# Binder substitutions at the surface of a Roseateles regulator

The target was a helix-turn-helix transcriptional regulator from Roseateles sp., possibly a single domain of it.

Target sequence: MPAKAVLLSDPLQHLWGQVSERVREARLRRNMTAEQVAKEAGITRVTLHRLEQGDPSVTVATFLKVLDALRLSQDLAEVAEDLERRTPGERLPPRRMPARIRVEDYPQLRQIAWHIHEPGATVSPQEALELYERNWRHVDQALVIPKERALIDKLVATVGKGVFLV

Starting binder sequence: SDPRIEAGKRLVRRFMRENPNLTKFEKKRLESNIDFLDELEGDKKFEALFAELMADIYRVIAEIEAKNQ

The predicted pose of the binder on its target:
């Protein structure tokens, strides 16, 4: 039997269409052609066209491959984070990587950045990632506070492109 | 323009004329396929892309017809 048509409710189709449009916009901002993204994702240009037009029948695999080709696969790390009920009014840590990182706020970073002693000293995200990578054997994993774990994870996800060279 | 591109566009436009009650989403899908057909002009992989695109166009049409039965 032929595959059944894939139908989404109007609200779901609207949401999927917004995601699909953002995928297209991300490709354009990177100055990538449809051919370049399709090649990197291992799909045809027609398949990429279907994704970008909000076709609900594209496979999850197609969607994931295109996000990976655009270096956006980390956006998925936040999807379905309903692991614990959120308390109304609870403040969440910022999701964006700050332009400067205060060394004194992060105990293990402060320890491994021994050459930076000035009060209020900052490093860029790239510098912080490199410090953690180069000195990882000196980081006491049991003493990494939750705020610092979040920083390290975000550094790997953004600056490190999902790679942590230790 | 390649006669096959023009034939594909005529097929889609005829379907749209014959089905005036298309949803906004259905209309957008069909119109974007007309635009993509134009993008195939002069493409080095025309034969393969055209065949694949026409198969997708027929699938979209069949989905719309099945919904409206």
């Amino acid at each position: 039997m032929p595959a059944k048509a894939v139908l989404l409710s109007d609200p779901l189709q609207h949401l999927w269409g917004q995601v699909s449009e953002r995928v297209r916009e991300a490709r354009l901002r990177r100055n990538m052609t449809a051919e370049q993204v399709a090649k990197e994702a291992g799909i045809t240009r027609v398949t990429l066209h279907r994704l970008e037009q909000g076709d609900p029948s594209v496979t999850v695999a197609t969607f994931l491959k295109v996000l990976d080709a655009l270096r956006l696969s980390q956006d998925l790390a936040e999807v379905a984070e309903d692991l614990e009920r959120r308390t109304p009014g609870e403040r969440l840590p910022p999701r964006r990587m700050p332009a400067r990182i205060r060394v004194e706020d992060y105990p293990q970073l402060r320890q491994i950045a021994w050459h930076i002693h000035e009060p209020g000293a900052t490093v860029s995200p790239q510098e912080a990632l490199e410090l953690y990578e180069r000195n990882w054997r000196h980081v006491d994993q049991a003493l990494v506070i939750p705020k610092e774990r979040a920083l390290i994870d975000k550094l790997v996800a953004t600056v490190g492109k999902g790679v942590f060279l230790v | 323009s390649d006669p096959r591109i023009e034939a594909g566009k005529r097929l889609v436009r005829r379907f749209m004329r014959e089905n005036p009650n298309l949803t906004k989403f259905e209309k957008k899908r069909l119109e974007s396929n007309i635009d993509f057909l134009d993008e195939l002009e002069g493409d080095k992989k025309f034969e393969a892309l055209f065949a694949e695109l026409m198969a997708d166009i027929y699938r979209v049409i069949a989905e719309i017809e099945a919904k409206n039965q």

The site centred on the target helix bearing Arg45, Val46, His49, Arg50 and Gln53, and the following loop with Asp55. The binder, a 69-residue miniprotein, faced it with helices 2 and 3. All structures and outcomes here were computational predictions, not measurements. Each candidate was built from, and compared with, the best design so far, called the working design.

## The faces of helices 2 and 3

Glu52Leu/Arg59Tyr, both in helix 3, was predicted to be damaging. Glu52 had hydrogen-bonded to target Thr44, while Arg59 had paired with target Asp55 and hydrogen-bonded to Ser57. Leucine cannot hydrogen-bond through its side chain and tyrosine lacks the charge, so either may have contributed. The candidate could not be placed reliably on the target.

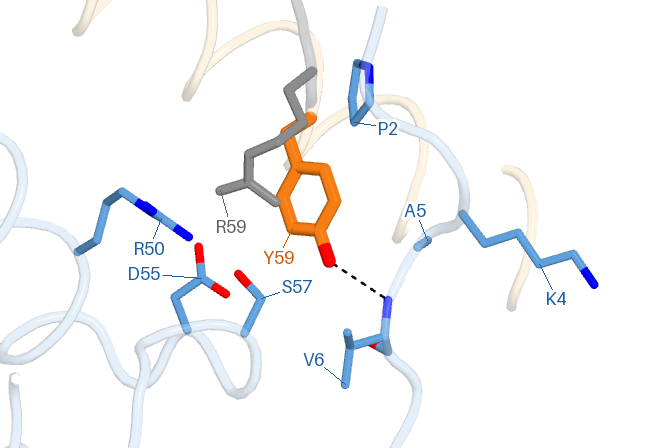
Arg59Tyr near target Arg50, Asp55 and Ser57, with the old side chain gray, the new one orange and target residues blue. In every panel, a dashed line is a polar contact in that particular model; the discussion ignores those that don't recur across predictions.

Predicted binding was weaker with Ser32Leu/Asn33Leu/Glu52Tyr. In helix 2, Ser32 had rested against target Gln53 and Asn33 had hydrogen-bonded to His49. Bulkier, more hydrophobic residues there and at position 52 may have suited this polar surface poorly, but no dependable complex emerged to show how.

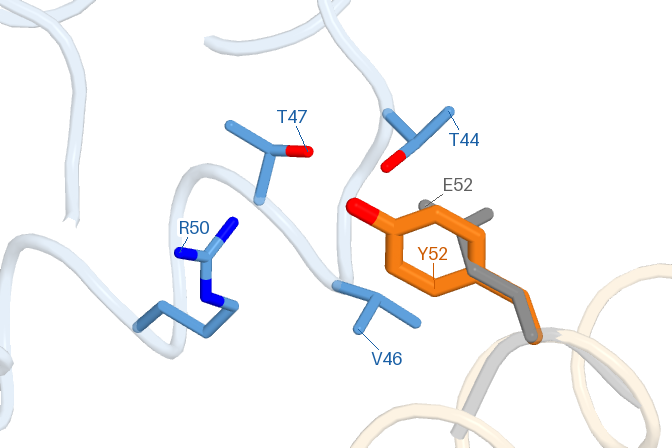
Glu52Tyr, overlaid on the earlier complex, near target Thr44, Val46 and Thr47.

Leu49Glu/Arg59Asn/Glu63His, all in helix 3, was predicted to be tolerated, with no clear gain. Glu49 turned a marginal contact into a salt bridge with target Arg45, and His63 reached target Leu7 as well as Ala5. Asn59 gave up the arginine's polar bonds but also its proximity to the like-charged target Arg50. These effects may have cancelled, and the starting design was retained.

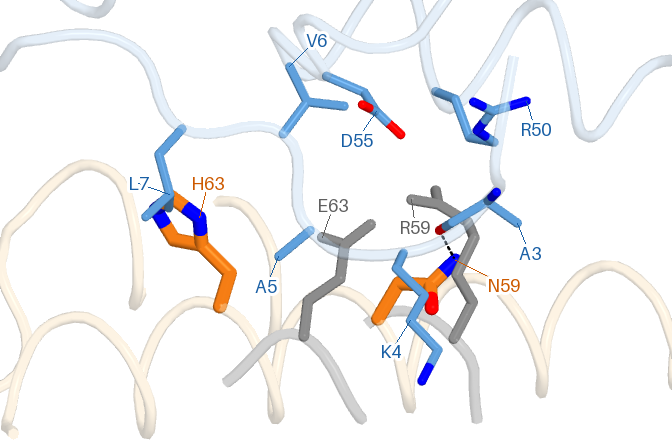
Arg59Asn/Glu63His near target Ala5, Leu7, Arg50 and Asp55.

By the model, Ser32His/Arg59Trp was less likely to bind. Rings replaced the small serine beside target Gln53 and the flexible arginine beside Asp55. Crowding was plausible at either place, although the binding geometry was too uncertain to confirm it.

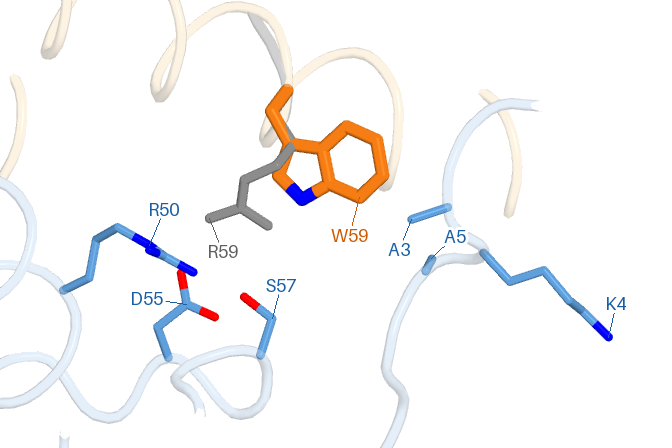
Arg59Trp, overlaid on the earlier complex, near target Arg50, Asp55 and Ser57.

Ser32Gly/Glu63Val was predicted to be advantageous and became the working design. Gly32 only grazed target His49 and Gln53, while Val63 kept the contact with target Ala5, a natural partner for a nonpolar side chain. Binder Arg29 now met Gln53, and binder Lys67 met Leu7. A closer fit may have resulted, but neither substitution was tested alone.

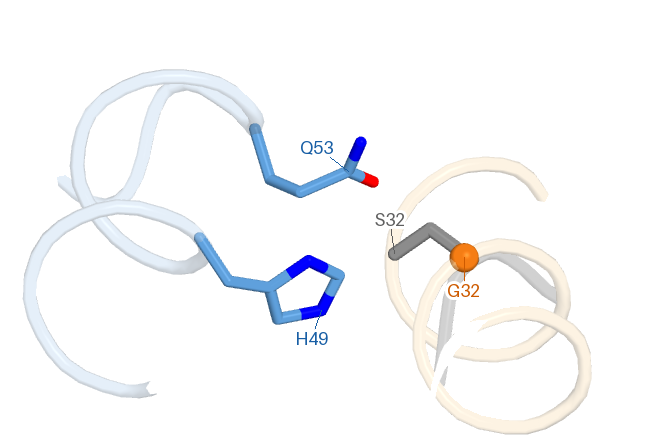
Ser32Gly beside target His49 and Gln53.

Gly32Ala/Lys67Arg was predicted to be very harmful, and left no reliable complex. Both changes were conservative, one facing target His49 and Gln53, the other facing Leu7 from the end of helix 3. Even a methyl group might have crowded position 32, but serine had fitted there earlier, and the arginine could equally have been responsible.

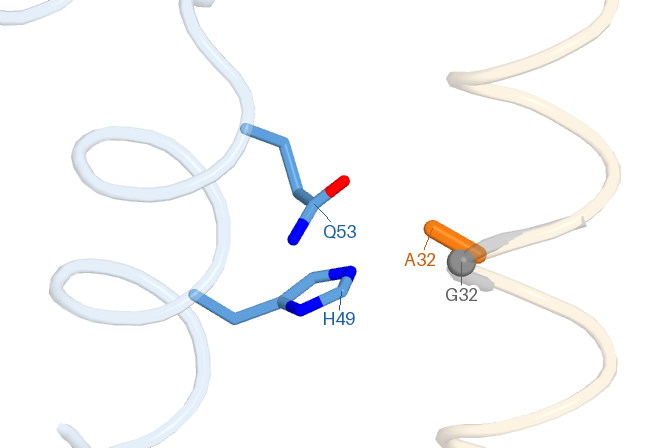
Gly32Ala beside target His49 and Gln53.

## The surface around target Arg45 and Val46

Phe36Gln alone made predicted binding much weaker. This helix 2 phenylalanine had lain across target Arg45, Val46 and His49. A flexible amide presumably could not replace its broad nonpolar face, and the model found no convincing arrangement for the two chains.

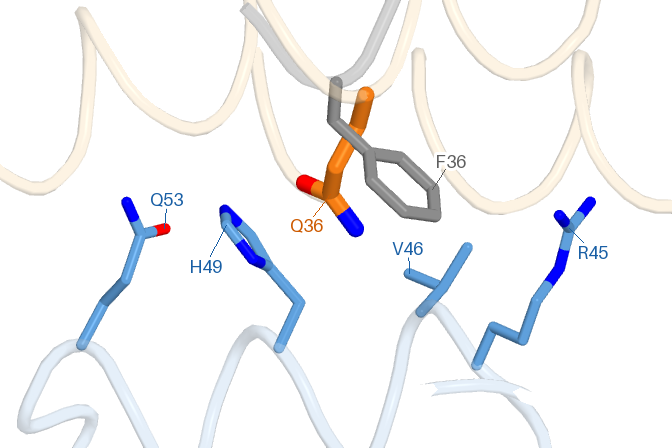
Phe36Gln near target Arg45, Val46 and His49.

Phe36Asn/Asp43Ala/Leu49Met was also predicted to be severely damaging, with no trustworthy placement. Besides the ring, it removed the salt bridge from binder loop residue Asp43 to target Arg45 and replaced a leucine touching that arginine. Loss of the ring could have sufficed, given the preceding result.

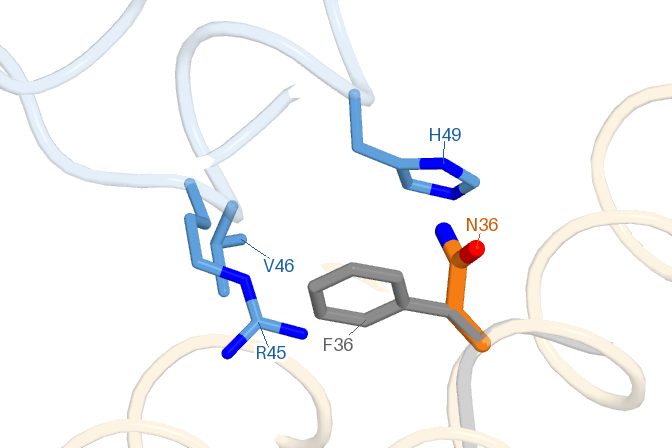
Phe36Asn, overlaid on the earlier complex, near target Arg45, Val46 and His49.

## The region of target Gln53 and Asp55

With Arg29Gln, in helix 2, predicted binding was much stronger, and the substitution entered the working design. The arginine had touched target Gln53 and formed a salt bridge with Asp55. Glutamine hydrogen-bonded to Asp55 instead, and binder Phe25 gained contact with target Pro56. The shorter, neutral side chain perhaps fitted better near the positive target Arg50, though the contacts did not explain so large a gain.

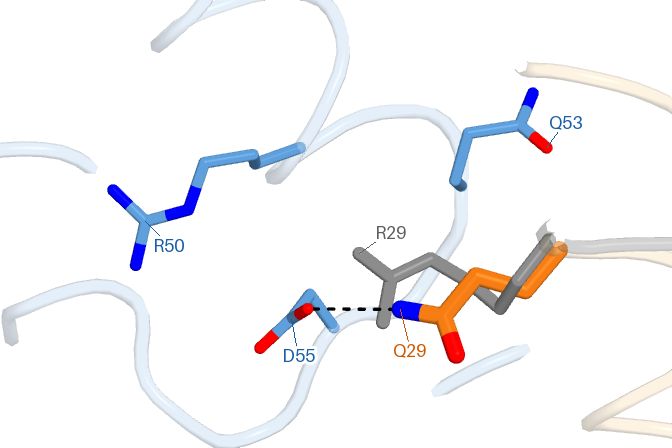
Arg29Gln near target Arg50, Gln53 and Asp55.

Lys45Glu/Asp56Tyr/Ala66Ile was predicted to be helpful, and all three were carried forward. In the binder's loop, Glu45 formed a salt bridge with target Arg45, where lysine had made no lasting contact. In helix 3, Tyr56 traded the aspartate's salt bridge with target Arg50 for contact across His49, Arg50 and Asp55, plus a hydrogen bond to Gln53. Ile66 just brushed target Ala5.

Elsewhere, binder Lys28 paired with target Glu21, Gln29 gained a backbone hydrogen bond with Gln53, and Glu52 bonded to Thr47, while Phe25 left Pro56. Better charge matching and the tyrosine's wider reach were both plausible causes.

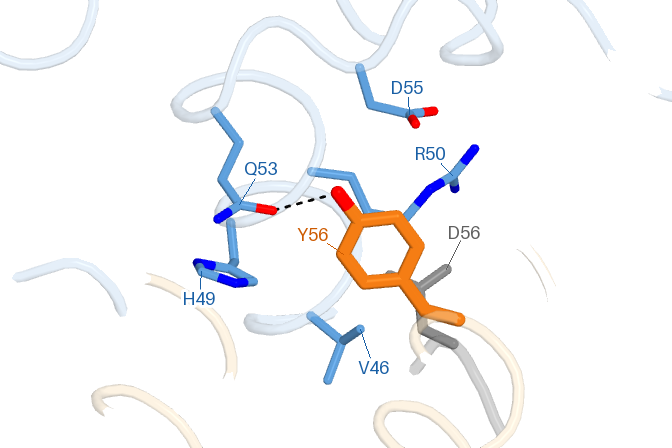
Asp56Tyr among target His49, Arg50, Gln53 and Asp55.

## The margins of the interface

Glu65Lys was predicted to be harmless but brought no benefit, and was not kept. Neither side chain at this helix 3 position engaged the target steadily, which probably explained the indifference to charge reversal.

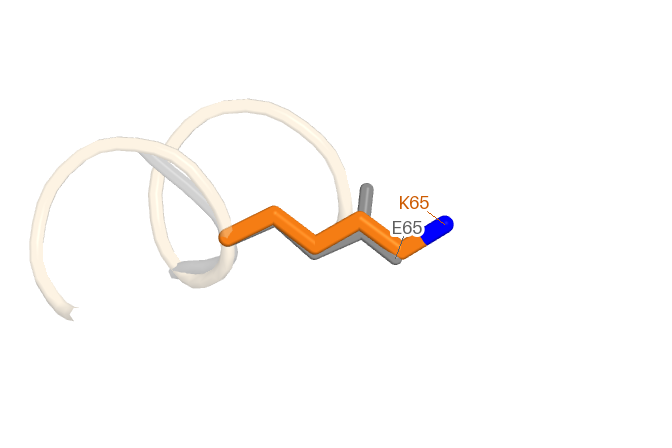
Glu65Lys, with no target residue close enough to be drawn.

The model judged Phe25Ser less likely to bind. The helix 2 ring had rested on target Gln13 and Gly54, whereas serine made no stable contact. Binder Lys28, Gln29 and Glu45 lost their links to target Glu21, Asp55 and Arg45, respectively, despite gains elsewhere such as a hydrogen bond from binder Asn33 to Gln53. The ring may therefore have helped to orient the binder.

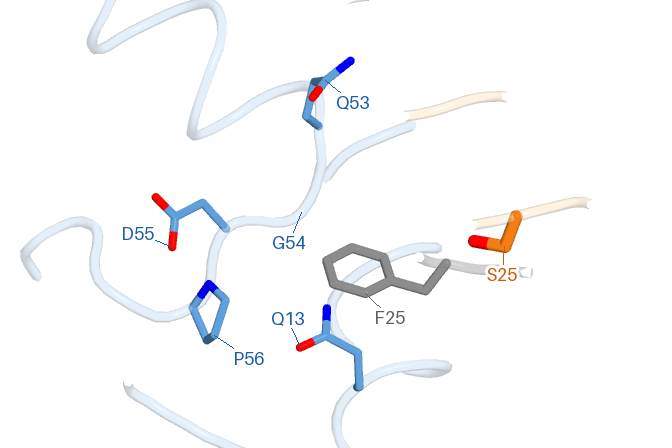
Phe25Ser near target Gln13, Gly54 and Pro56.

## The polar network and the rest of the binder

Gln29Phe/Asp43Phe/Glu52Gln was predicted to be highly damaging. Phenylalanines could reproduce neither Gln29's hydrogen bond to target Asp55 nor Asp43's salt bridge with Arg45, and Gln52 removed the charge beside Thr44 and Thr47. No credible complex remained, and the effects could not be separated.

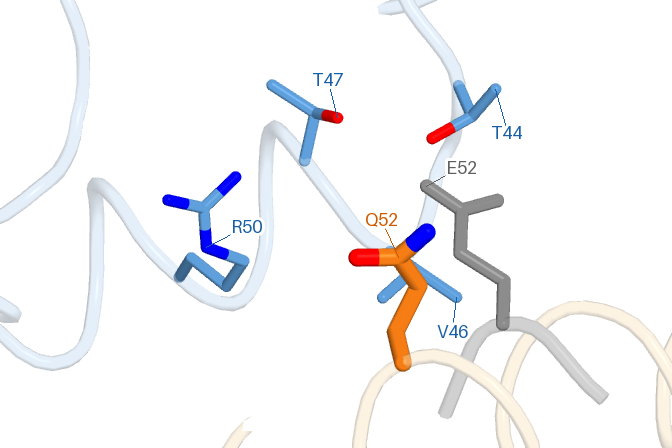
Glu52Gln, overlaid on the earlier complex, near target Thr44, Val46 and Thr47.

Predicted binding was far weaker for Gln29Ala/Leu53Asn/Arg59His, whose placement was likewise uncertain. Alanine lacked the amide that had bonded to target Asp55. In helix 3, Leu53 had only skimmed target Val46 and His49, and Arg59 no longer had a steady partner. The lost amide was one possible cause; another was that a polar residue at position 53 unsettled the binder's own packing.

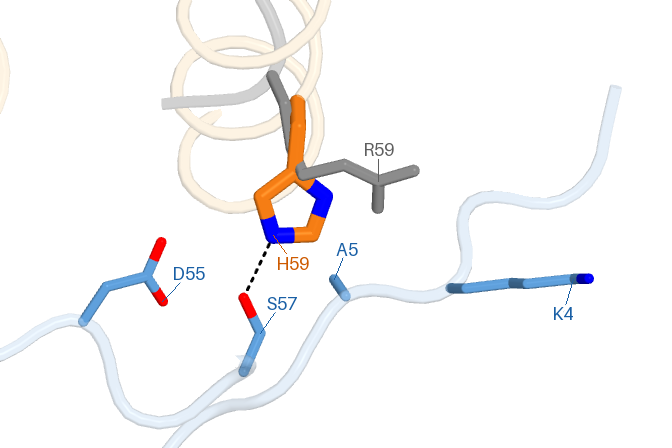
Arg59His near target Ala5, Asp55 and Ser57.

Phe36Ala/Asp43Pro was predicted to be strongly harmful. Ala36 still touched target His49 but no longer Arg45 or Val46, and Pro43 had no steady partner. Both binder loop acids thus lost their salt bridges to Arg45, while the bonds to target Glu21 and Thr47 also disappeared. This was consistent with a need for the ring, though proline may also have distorted the loop.

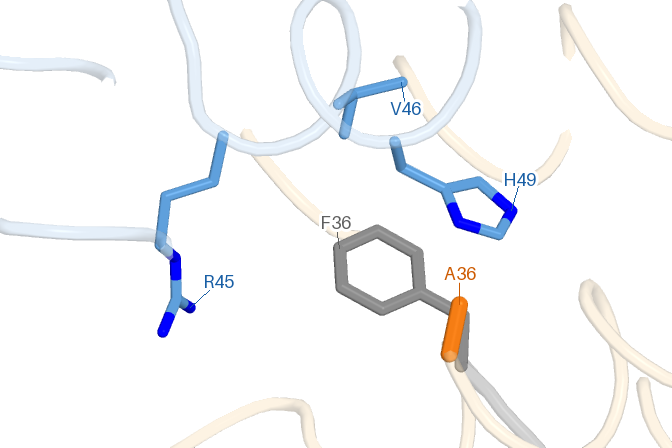
Phe36Ala near target Arg45, Val46 and His49.

Gly8Ala/Lys27Ala/Ala55Pro, one change in each helix, was predicted to be tolerated without improvement, and was not adopted. None of these positions held a target contact before or after, which may explain why even a helical proline mattered little. Nearby contacts shifted: binder Leu53 settled against target Val46, while Tyr56 left His49.

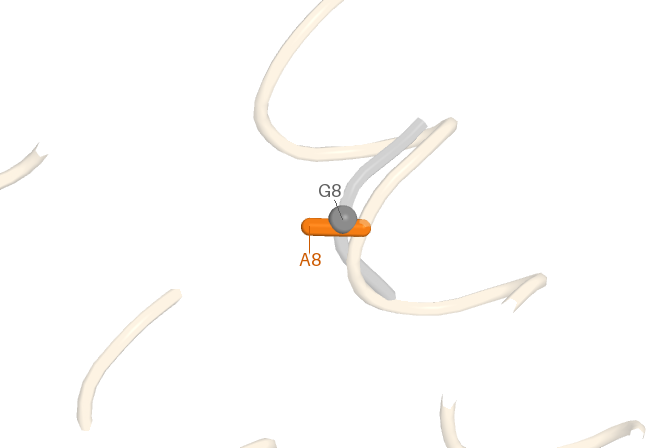
Gly8Ala, with no target residue close enough to be drawn.

## What the predictions favored

The best design carried Arg29Gln/Ser32Gly/Lys45Glu/Asp56Tyr/Glu63Val/Ala66Ile. Its modelled interface was confident, and its predicted binding was much stronger than at the start.

Final binder sequence: SDPRIEAGKRLVRRFMRENPNLTKFEKKQLEGNIDFLDELEGDKEFEALFAELMAYIYRVIAVIEIKNQ

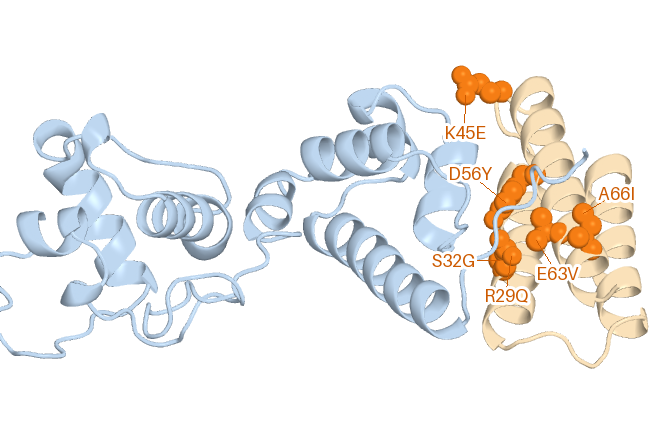
The final complex, with the target pale blue, the binder pale orange and side chains that differ from the start as orange spheres.

Single substitutions gave the clearest evidence. The predictions favored phenylalanine at binder position 36, over target Arg45, Val46 and His49, and at 25, against Gln13 and Gly54. They preferred glutamine to arginine at 29, beside target Asp55.

Combined substitutions suggested, less firmly, glycine at binder position 32, acids at 43 and 45 for target Arg45, and glutamate at 52 for the threonines. They also supported tyrosine at 56, across target His49 and Arg50, and valine at 63, against Ala5 and Leu7. The changes to avoid were replacing either phenylalanine with a small or polar residue and, more tentatively, enlarging position 32 or stripping the polar groups that faced target Arg45, Thr44 and Asp55.